Target, a hemerythrin domain-containing protein from Gammaproteobacteria: MSIYTYLKDDHKKIKALLQSIEDLGPQESQQRDECFNDLKKTLILHSKAEEKVFYKPLKKSADTQNEVEHGEEEHQEAELLMRELTSERLTGNAWYQKFLKLKSDLEHHIEEEEEDIFADAQAVLSDKKADKMEKSMRKAKKEEQQKRSISERHFSDSAH
Binder, a 78-residue minibinder, starting sequence: NDDEDLSSGERFERKHRMRKKIQELIFAGGDFDEKELRDFLSGSNNKQRKFFLEQVIKFADQFPDKKVLKRVLEIASQ

Computed backbone of the complex, before any changes:
Amino acid sequence: MSIYTYLKDDHKKIKALLQSIEDLGPQESQQRDECFNDLKKTLILHSKAEEKVFYKPLKKSADTQNEVEHGEEEHQEAELLMRELTSERLTGNAWYQKFLKLKSDLEHHIEEEEEDIFADAQAVLSDKKADKMEKSMRKAKKEEQQKRSISERHFSDSAH
Amino acid sequence: NDDEDLSSGERFERKHRMRKKIQELIFAGGDFDEKELRDFLSGSNNKQRKFFLEQVIKFADQFPDKKVLKRVLEIASQ
């Protein structure tokens, strides 16, 4: 169960960040901005690694293909909301309501994954293959982080 | 689980639709369409309604209006 425990631990981190941002409320603050930035980093590394390592082999089985395609769609929808929350000139309650939509989408996605997709994945993936995926997840996250750090240096600038 | 010879894909799709319906109810506010919810649930068996109720309870904290939550639970329990 190593990949399933690994993904559940990531989900706990994501849920904790979502709750912290909700608790800070609709007023802008440095603390909320920091939590939101941490959420964006945590989520994108998790999602990209998960697609490469966990979803990709599951797409090859008719028993799980449709489920992980839904999961990828939900990742794309979350990325869109993250961009809108980052790039749009939303303030106060408008920003907060869009954030609550993101939180709900992610928590429903996590529930569906942990309660339904993991069960069906266990029928498709051997325990031996699932055990190797934890290490592959750590490697994929590191590679994604390195890729984004290089891109950030070349293109982003900004006032941070 | 279920019932009756549904494939894993069919069970997943049904559960997915029920979770999406719950999100719709969370964000509809105080005047969600009760007839639409009754129609959505009308084809559900007892196990499927139990799943829906369990999911509503699990996400109860996301409902901003507890009167909406109470009404949803009442409809789904019938």

The binding site lies mostly on target helices, with D63 in a loop. It is strongly acidic: E67, E74, E77, D105, E107, E111, E112, E115, D116 and D120 all belong to it. H70, H108, L100, I117 and the aliphatic part of K101 offer less charged surface.

The binder meets this site with helices 1 and 3. On helix 1, F12 packs against the target's E67, H70, E112, D116 and I117, while F27 packs on L100, K101 and S104. Between them, K15 pairs with D116, and R19 pairs with E112 and D116. On helix 3, K58 pairs with E111 and E115, F59 packs on E107, H108 and E111, and Q62 hydrogen-bonds to S104, E107 and H108.

The structures here are models, and every outcome is a computed change in binding that nobody has measured. Each mutant is compared with the parent sequence, the best design so far, and replaces it only by ranking higher.

The first mutant combines S8E, I26N and F59W. It is predicted to be severely damaging, so the parent sequence stays. In the parent, binder S8 hydrogen-bonds to the backbone of target D63, I26 just reaches H108, and F59 packs on E107, H108 and E111. The mutant has no reliable modelled pose, so its new contacts can't be read. S8E does put a negative charge near D63, which plausibly hurts, but the three mutations can't be separated.

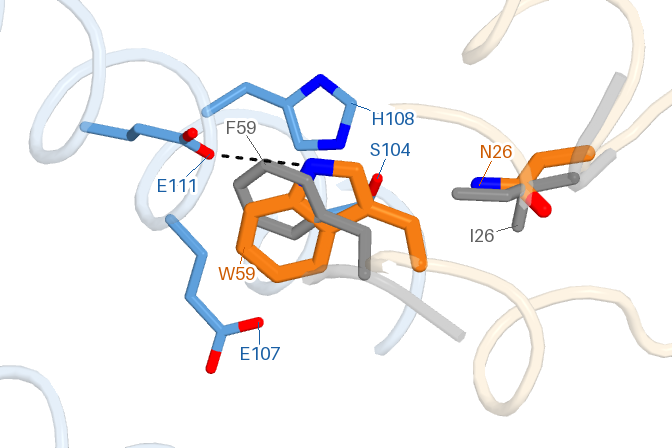
F59W and I26N near target residues S104, E107, H108 and E111; old side chains are gray, new ones orange, target residues blue. Only one of the repeated predictions is pictured each time, with dashes for its possible hydrogen bonds; the description keeps to bonds found in a majority of the models.

Q55K, on helix 3, is computed to be favorable and enters the parent sequence. Q55 hydrogen-bonds to target E111 and packs on it; K55 forms salt bridges with both E111 and E115. The likely reason is charge: a lysine suits two neighboring glutamates better than a neutral glutamine. The gain comes even though R19 loses its salt bridge with E112, Q23 its hydrogen bond to S104, and K58 its pairing with E115.

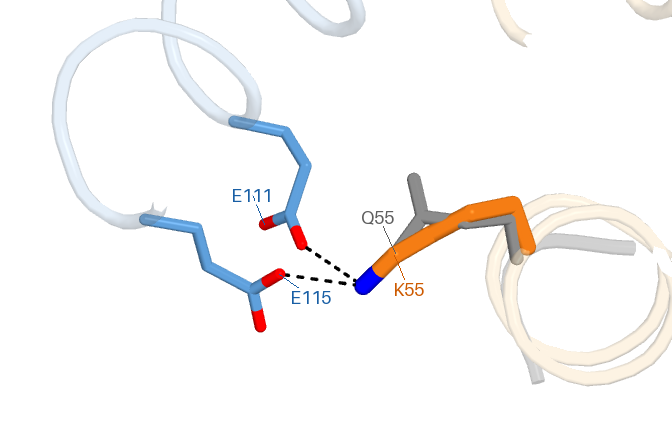
Q55K beside target residues E111 and E115.

N45T sits in a binder loop. It is predicted to be tolerated, ranking level with the parent sequence, which is kept. Neither N45 nor T45 has a lasting contact with the target, so a swap between two small polar residues here probably has little to act on.

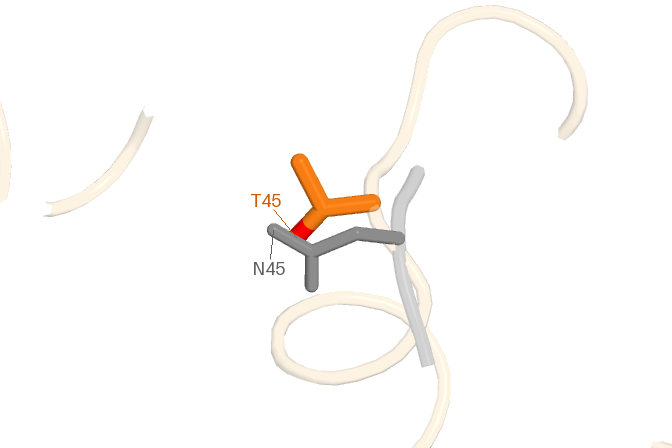
N45T in its loop, with no target residue close enough to be drawn.

I22F, Q23E and Q62V come together, and this mutant ranks far lower; the parent sequence is unchanged. I22 lightly touches target H108, Q23 packs on H108 and hydrogen-bonds to D105, and Q62 hydrogen-bonds to S104, E107 and H108. The mutant's pose is too uncertain to show what replaces these contacts. Q23E would set a negative charge near D105, and Q62V can't hydrogen-bond through its side chain; either could contribute, but neither is isolated.

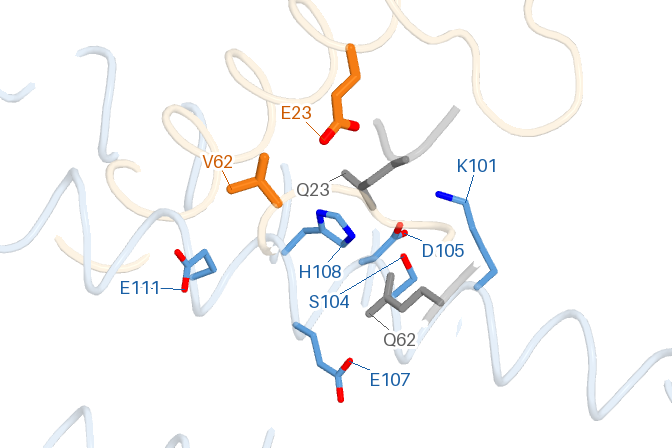
Q62V and Q23E laid onto the earlier design's pose, near target residues K101, S104, D105, E107, H108 and E111.

N46K, at the helix 3 end nearest that loop, is predicted to be neutral, and the parent sequence stays. Both N46 and K46 lack a steady target contact. The new positive charge might be expected to help against an acidic target, but it apparently sits too far away to pair with anything. The only other change is that binder E13 no longer packs on H70.

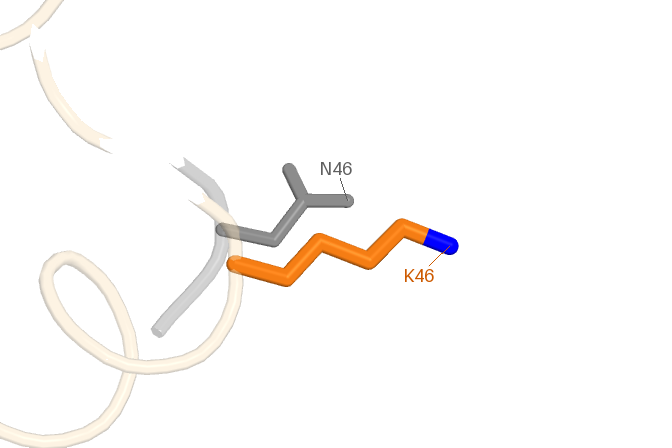
N46K, with no target residue close enough to be drawn.

E4D, K15R and G30P together are predicted to be advantageous, and all three are carried forward. E4 and G30 are loop positions without steady target contacts before or after. On helix 1, K15 pairs with target D116, whereas R15 pairs with both E115 and D116. Arginine's larger charged group plausibly helps it serve two acids, though the gain belongs to the trio. Nearby, R19 gains salt bridges with E111 and E112.

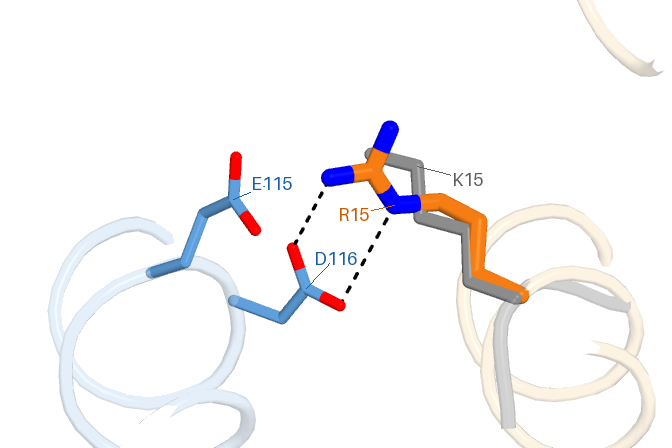
K15R facing target residues E115 and D116.

F51H, on helix 3, is computed to be strongly unfavorable, so F51 remains in the parent sequence. The contacts at this position don't explain the size of the drop: F51 and H51 both only graze target E115. Elsewhere, R15 loses its salt bridge with E115 and R19 loses one with E111, while S8 and Q23 gain hydrogen bonds. Swapping a greasy ring for a more polar one may disturb the binder itself, but the contacts can't confirm that.

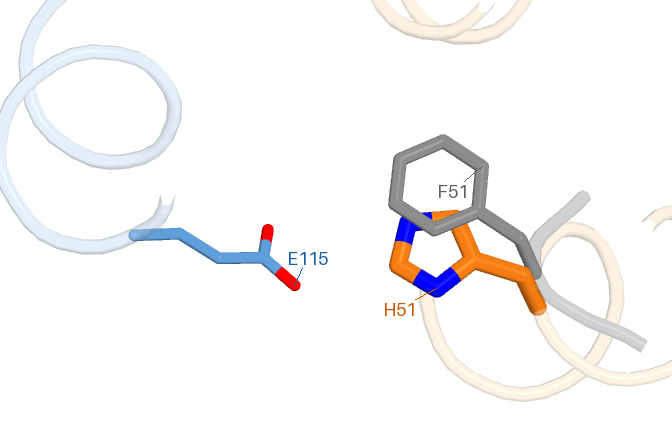
F51H near target residue E115.

R14H and P64V form the next mutant. Predicted binding is stronger, and both mutations join the parent sequence. R14 lies on helix 1 and P64 in a loop, and neither the old nor the new residues hold a steady target contact. R19 now packs on target E111 instead of pairing with it, and K55 stops packing there. These shifts don't account for the gain, nor do they show which mutation matters.

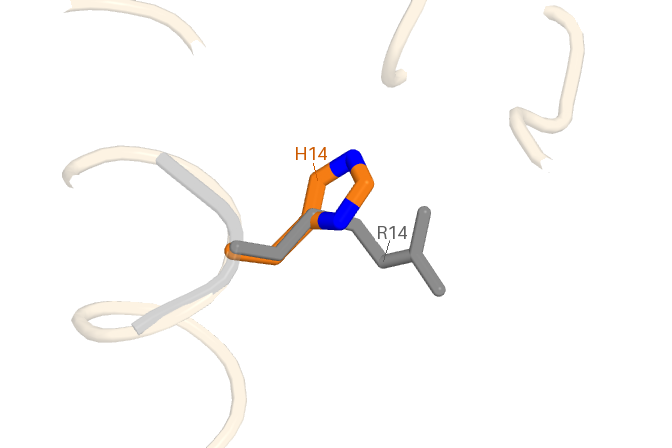
R14H on helix 1, with no target residue close enough to be drawn.

E13A, R19G and K58R are tested as a set, which is predicted to destabilize the complex badly; the parent sequence holds. R19 packs on target E111 and E112 and pairs with E115 and D116, while G19 only brushes H108. A13 loses E13's hydrogen bond to H70, and R58 keeps the salt bridge with E111 but not the packing. Losing a long, positive side chain at 19 is the most visible damage, though the set doesn't prove it is the main cause.

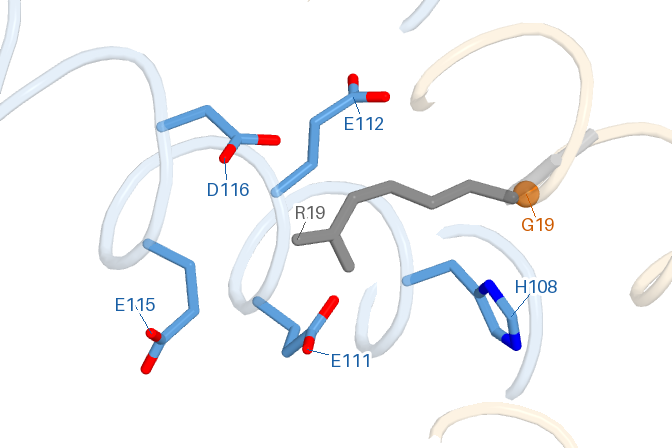
R19G among target residues H108, E111, E112, E115 and D116.

E13L with K55M ranks far lower, and the parent sequence is retained. K55 forms salt bridges with target E111 and E115; M55 only packs on E111. L13, like A13 before it, has no steady contact in place of E13's hydrogen bond to H70. Methionine has length but no charge to offer the two glutamates, a plausible part of the loss, which the two mutations share.

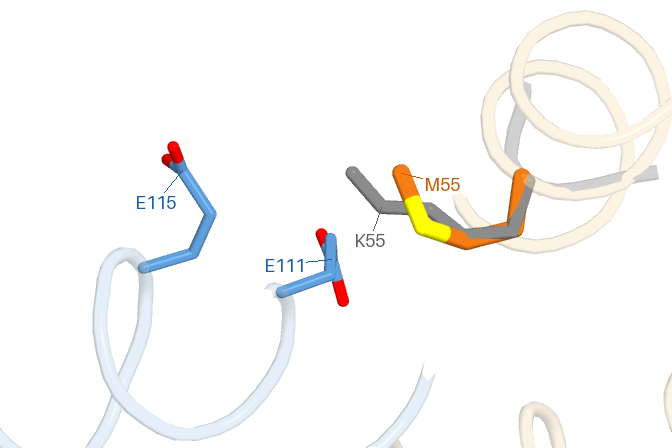
K55M beside target residues E111 and E115.

R15K, H16R and F59W are combined in a mutant that is predicted to be highly damaging, leaving the parent sequence as it was. K15 pairs with target D116 alone, giving up R15's link to E115. R16 packs on H70 but loses H16's packing and hydrogen bond with E112. W59 keeps F59's packing on E107, H108 and E111 and even adds a hydrogen bond to E111. The weaker contacts at 15 and 16 may therefore contribute, but a poor fit of the larger tryptophan can't be excluded.

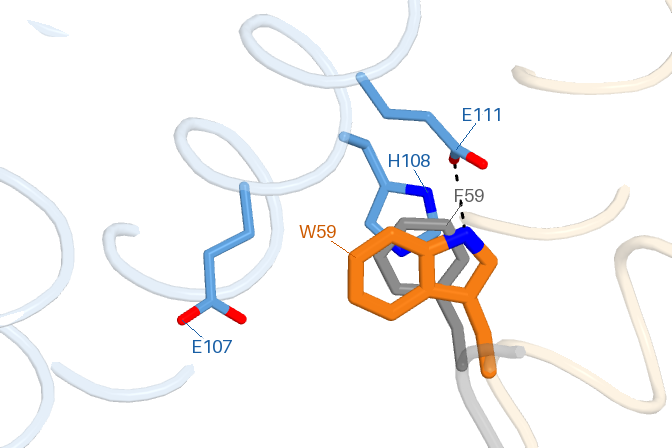
F59W against target residues E107, H108 and E111.

F12L, on helix 1, is a single mutation, and predicted binding is far weaker; F12 stays in the parent sequence. F12 packs on target E67, H70, E112, D116 and I117, but L12 reaches only E67. Leucine is hydrophobic too, so the likely shortfall is the size of the aromatic ring. E13 also loses its hydrogen bond to H70, and K20 its salt bridge with E74.

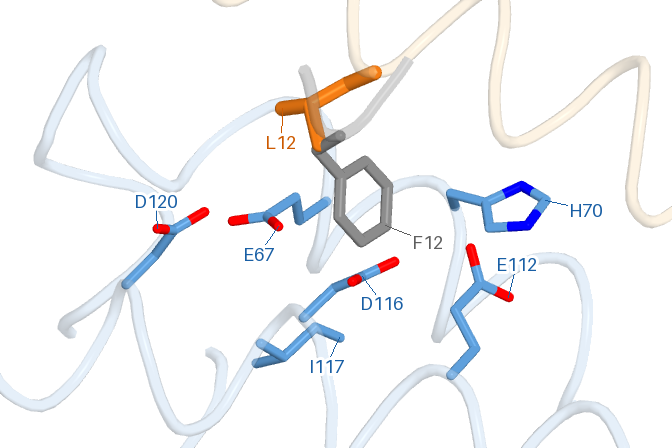
F12L among target residues E67, H70, E112, D116, I117 and D120.

Q23Y and F59H together are computed to be very unfavorable, and neither is kept in the parent sequence. Y23 gains packing on target S104, E107 and H108 and a hydrogen bond to E111, but loses Q23's bond to D105. H59 hydrogen-bonds to E111 while losing all of F59's packing on E107, H108 and E111. Histidine's smaller, more polar ring is a plausible weakness at 59, although the pair leaves the blame undivided.

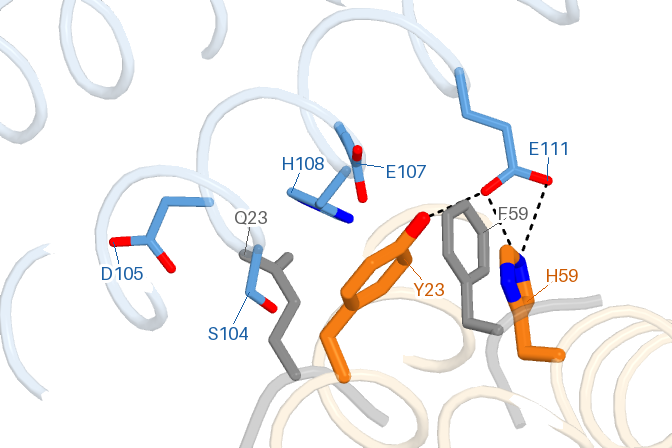
Q23Y and F59H near target residues S104, D105, E107, H108 and E111.

K20N, on helix 1, is predicted to be damaging, plainly but less drastically than the F12L mutant, and the parent sequence keeps K20. K20 forms salt bridges with target E74 and E77; N20 has no steady contact. The shorter, neutral asparagine can't replace that charge pairing, which probably explains the loss.

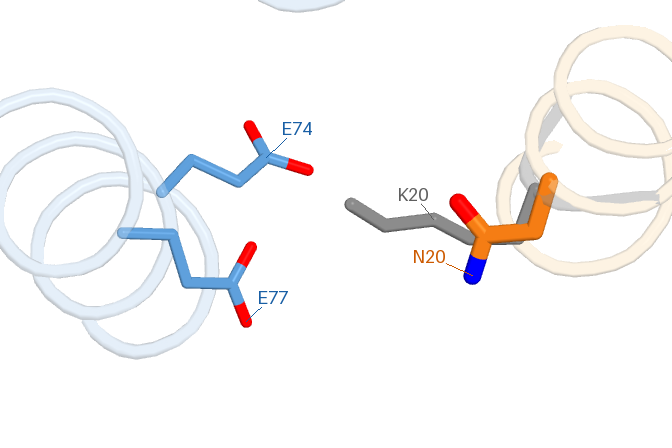
K20N near target residues E74 and E77.

G9H, K58N and Q62L make up a mutant that ranks far lower, so the parent sequence carries on. G9 barely meets target E67, K58 packs on E111 and pairs with it, and Q62 hydrogen-bonds to S104, E107 and H108. The mutant's pose can't be trusted, so its contacts stay unknown. N58 lacks lysine's charge and L62 lacks glutamine's polarity; both may matter, but they aren't tested apart.

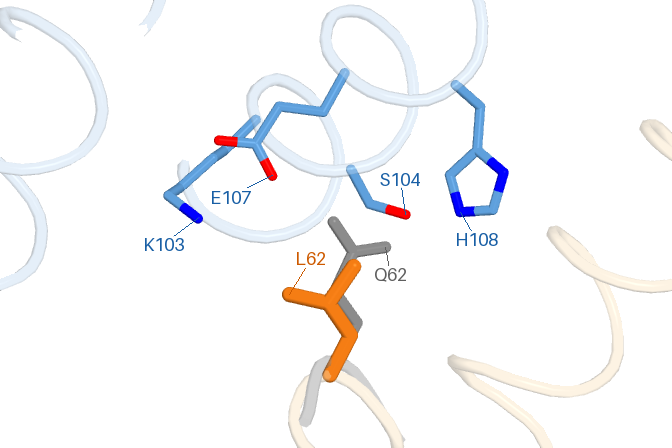
Q62L laid onto the earlier design's pose, near target residues K103, S104, E107 and H108.

R15M, a single mutation on helix 1, is predicted to destabilize the complex severely, and R15 is kept. R15 pairs with target E115 and D116 and packs on D116. M15 has no dependable modelled pose, so its contacts can't be compared. Methionine carries no charge, and losing the attraction to two acids is the likeliest reason.

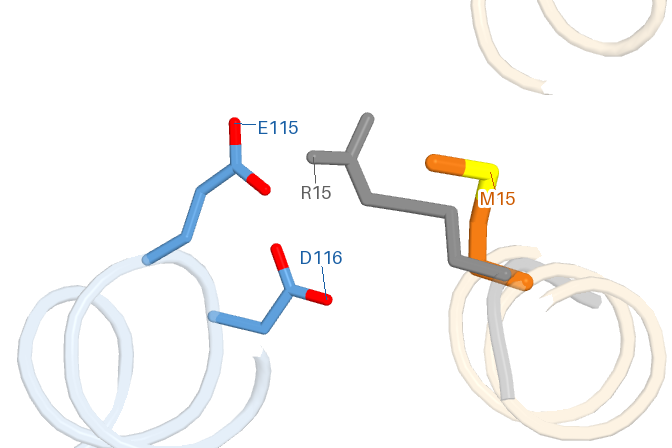
R15M laid onto the earlier design's pose, facing target residues E115 and D116.

The best design overall is the parent sequence that now stands, carrying E4D, R14H, K15R, G30P, Q55K and P64V: NDDDDLSSGERFEHRHRMRKKIQELIFAGPDFDEKELRDFLSGSNNKQRKFFLEKVIKFADQFVDKKVLKRVLEIASQ

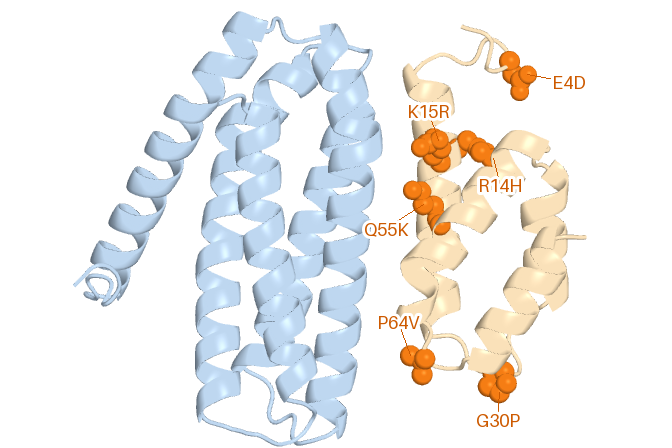
The whole final complex, with the target pale blue, the binder pale orange, and side chains that differ from the start as orange spheres.

It is predicted to bind far more strongly than the starting sequence, through a confidently modelled interface.

The predictions favor a binder that answers this target's acidic helices with well-placed positive charge. Position 15 wants arginine, facing E115 and D116: losing its charge alone is predicted to be very costly, while the preference over lysine rests on combined mutations. Position 55 wants lysine for E111 and E115, and position 20 wants lysine for E74 and E77. R19 and K58 look valuable for the same reason, but they are tested only in combinations.

Position 12 needs the full phenylalanine ring, since leucine is too little. Phenylalanine is also the safest choice at 59, where tryptophan and histidine appear only in failing combinations. Q23 and Q62 are best left as polar residues that hydrogen-bond to the target, again with that doubt, and E13 and H16 are best left alone. F51 should stay despite its slight contact.

What to avoid is neutral residues where lysine or arginine meets an acid, and new negative charge facing D63 or D105. Positive charge far from the target, as at 46, isn't predicted to help. Positions without target contact can still matter, as R14H with P64V suggests, but the contacts don't say why.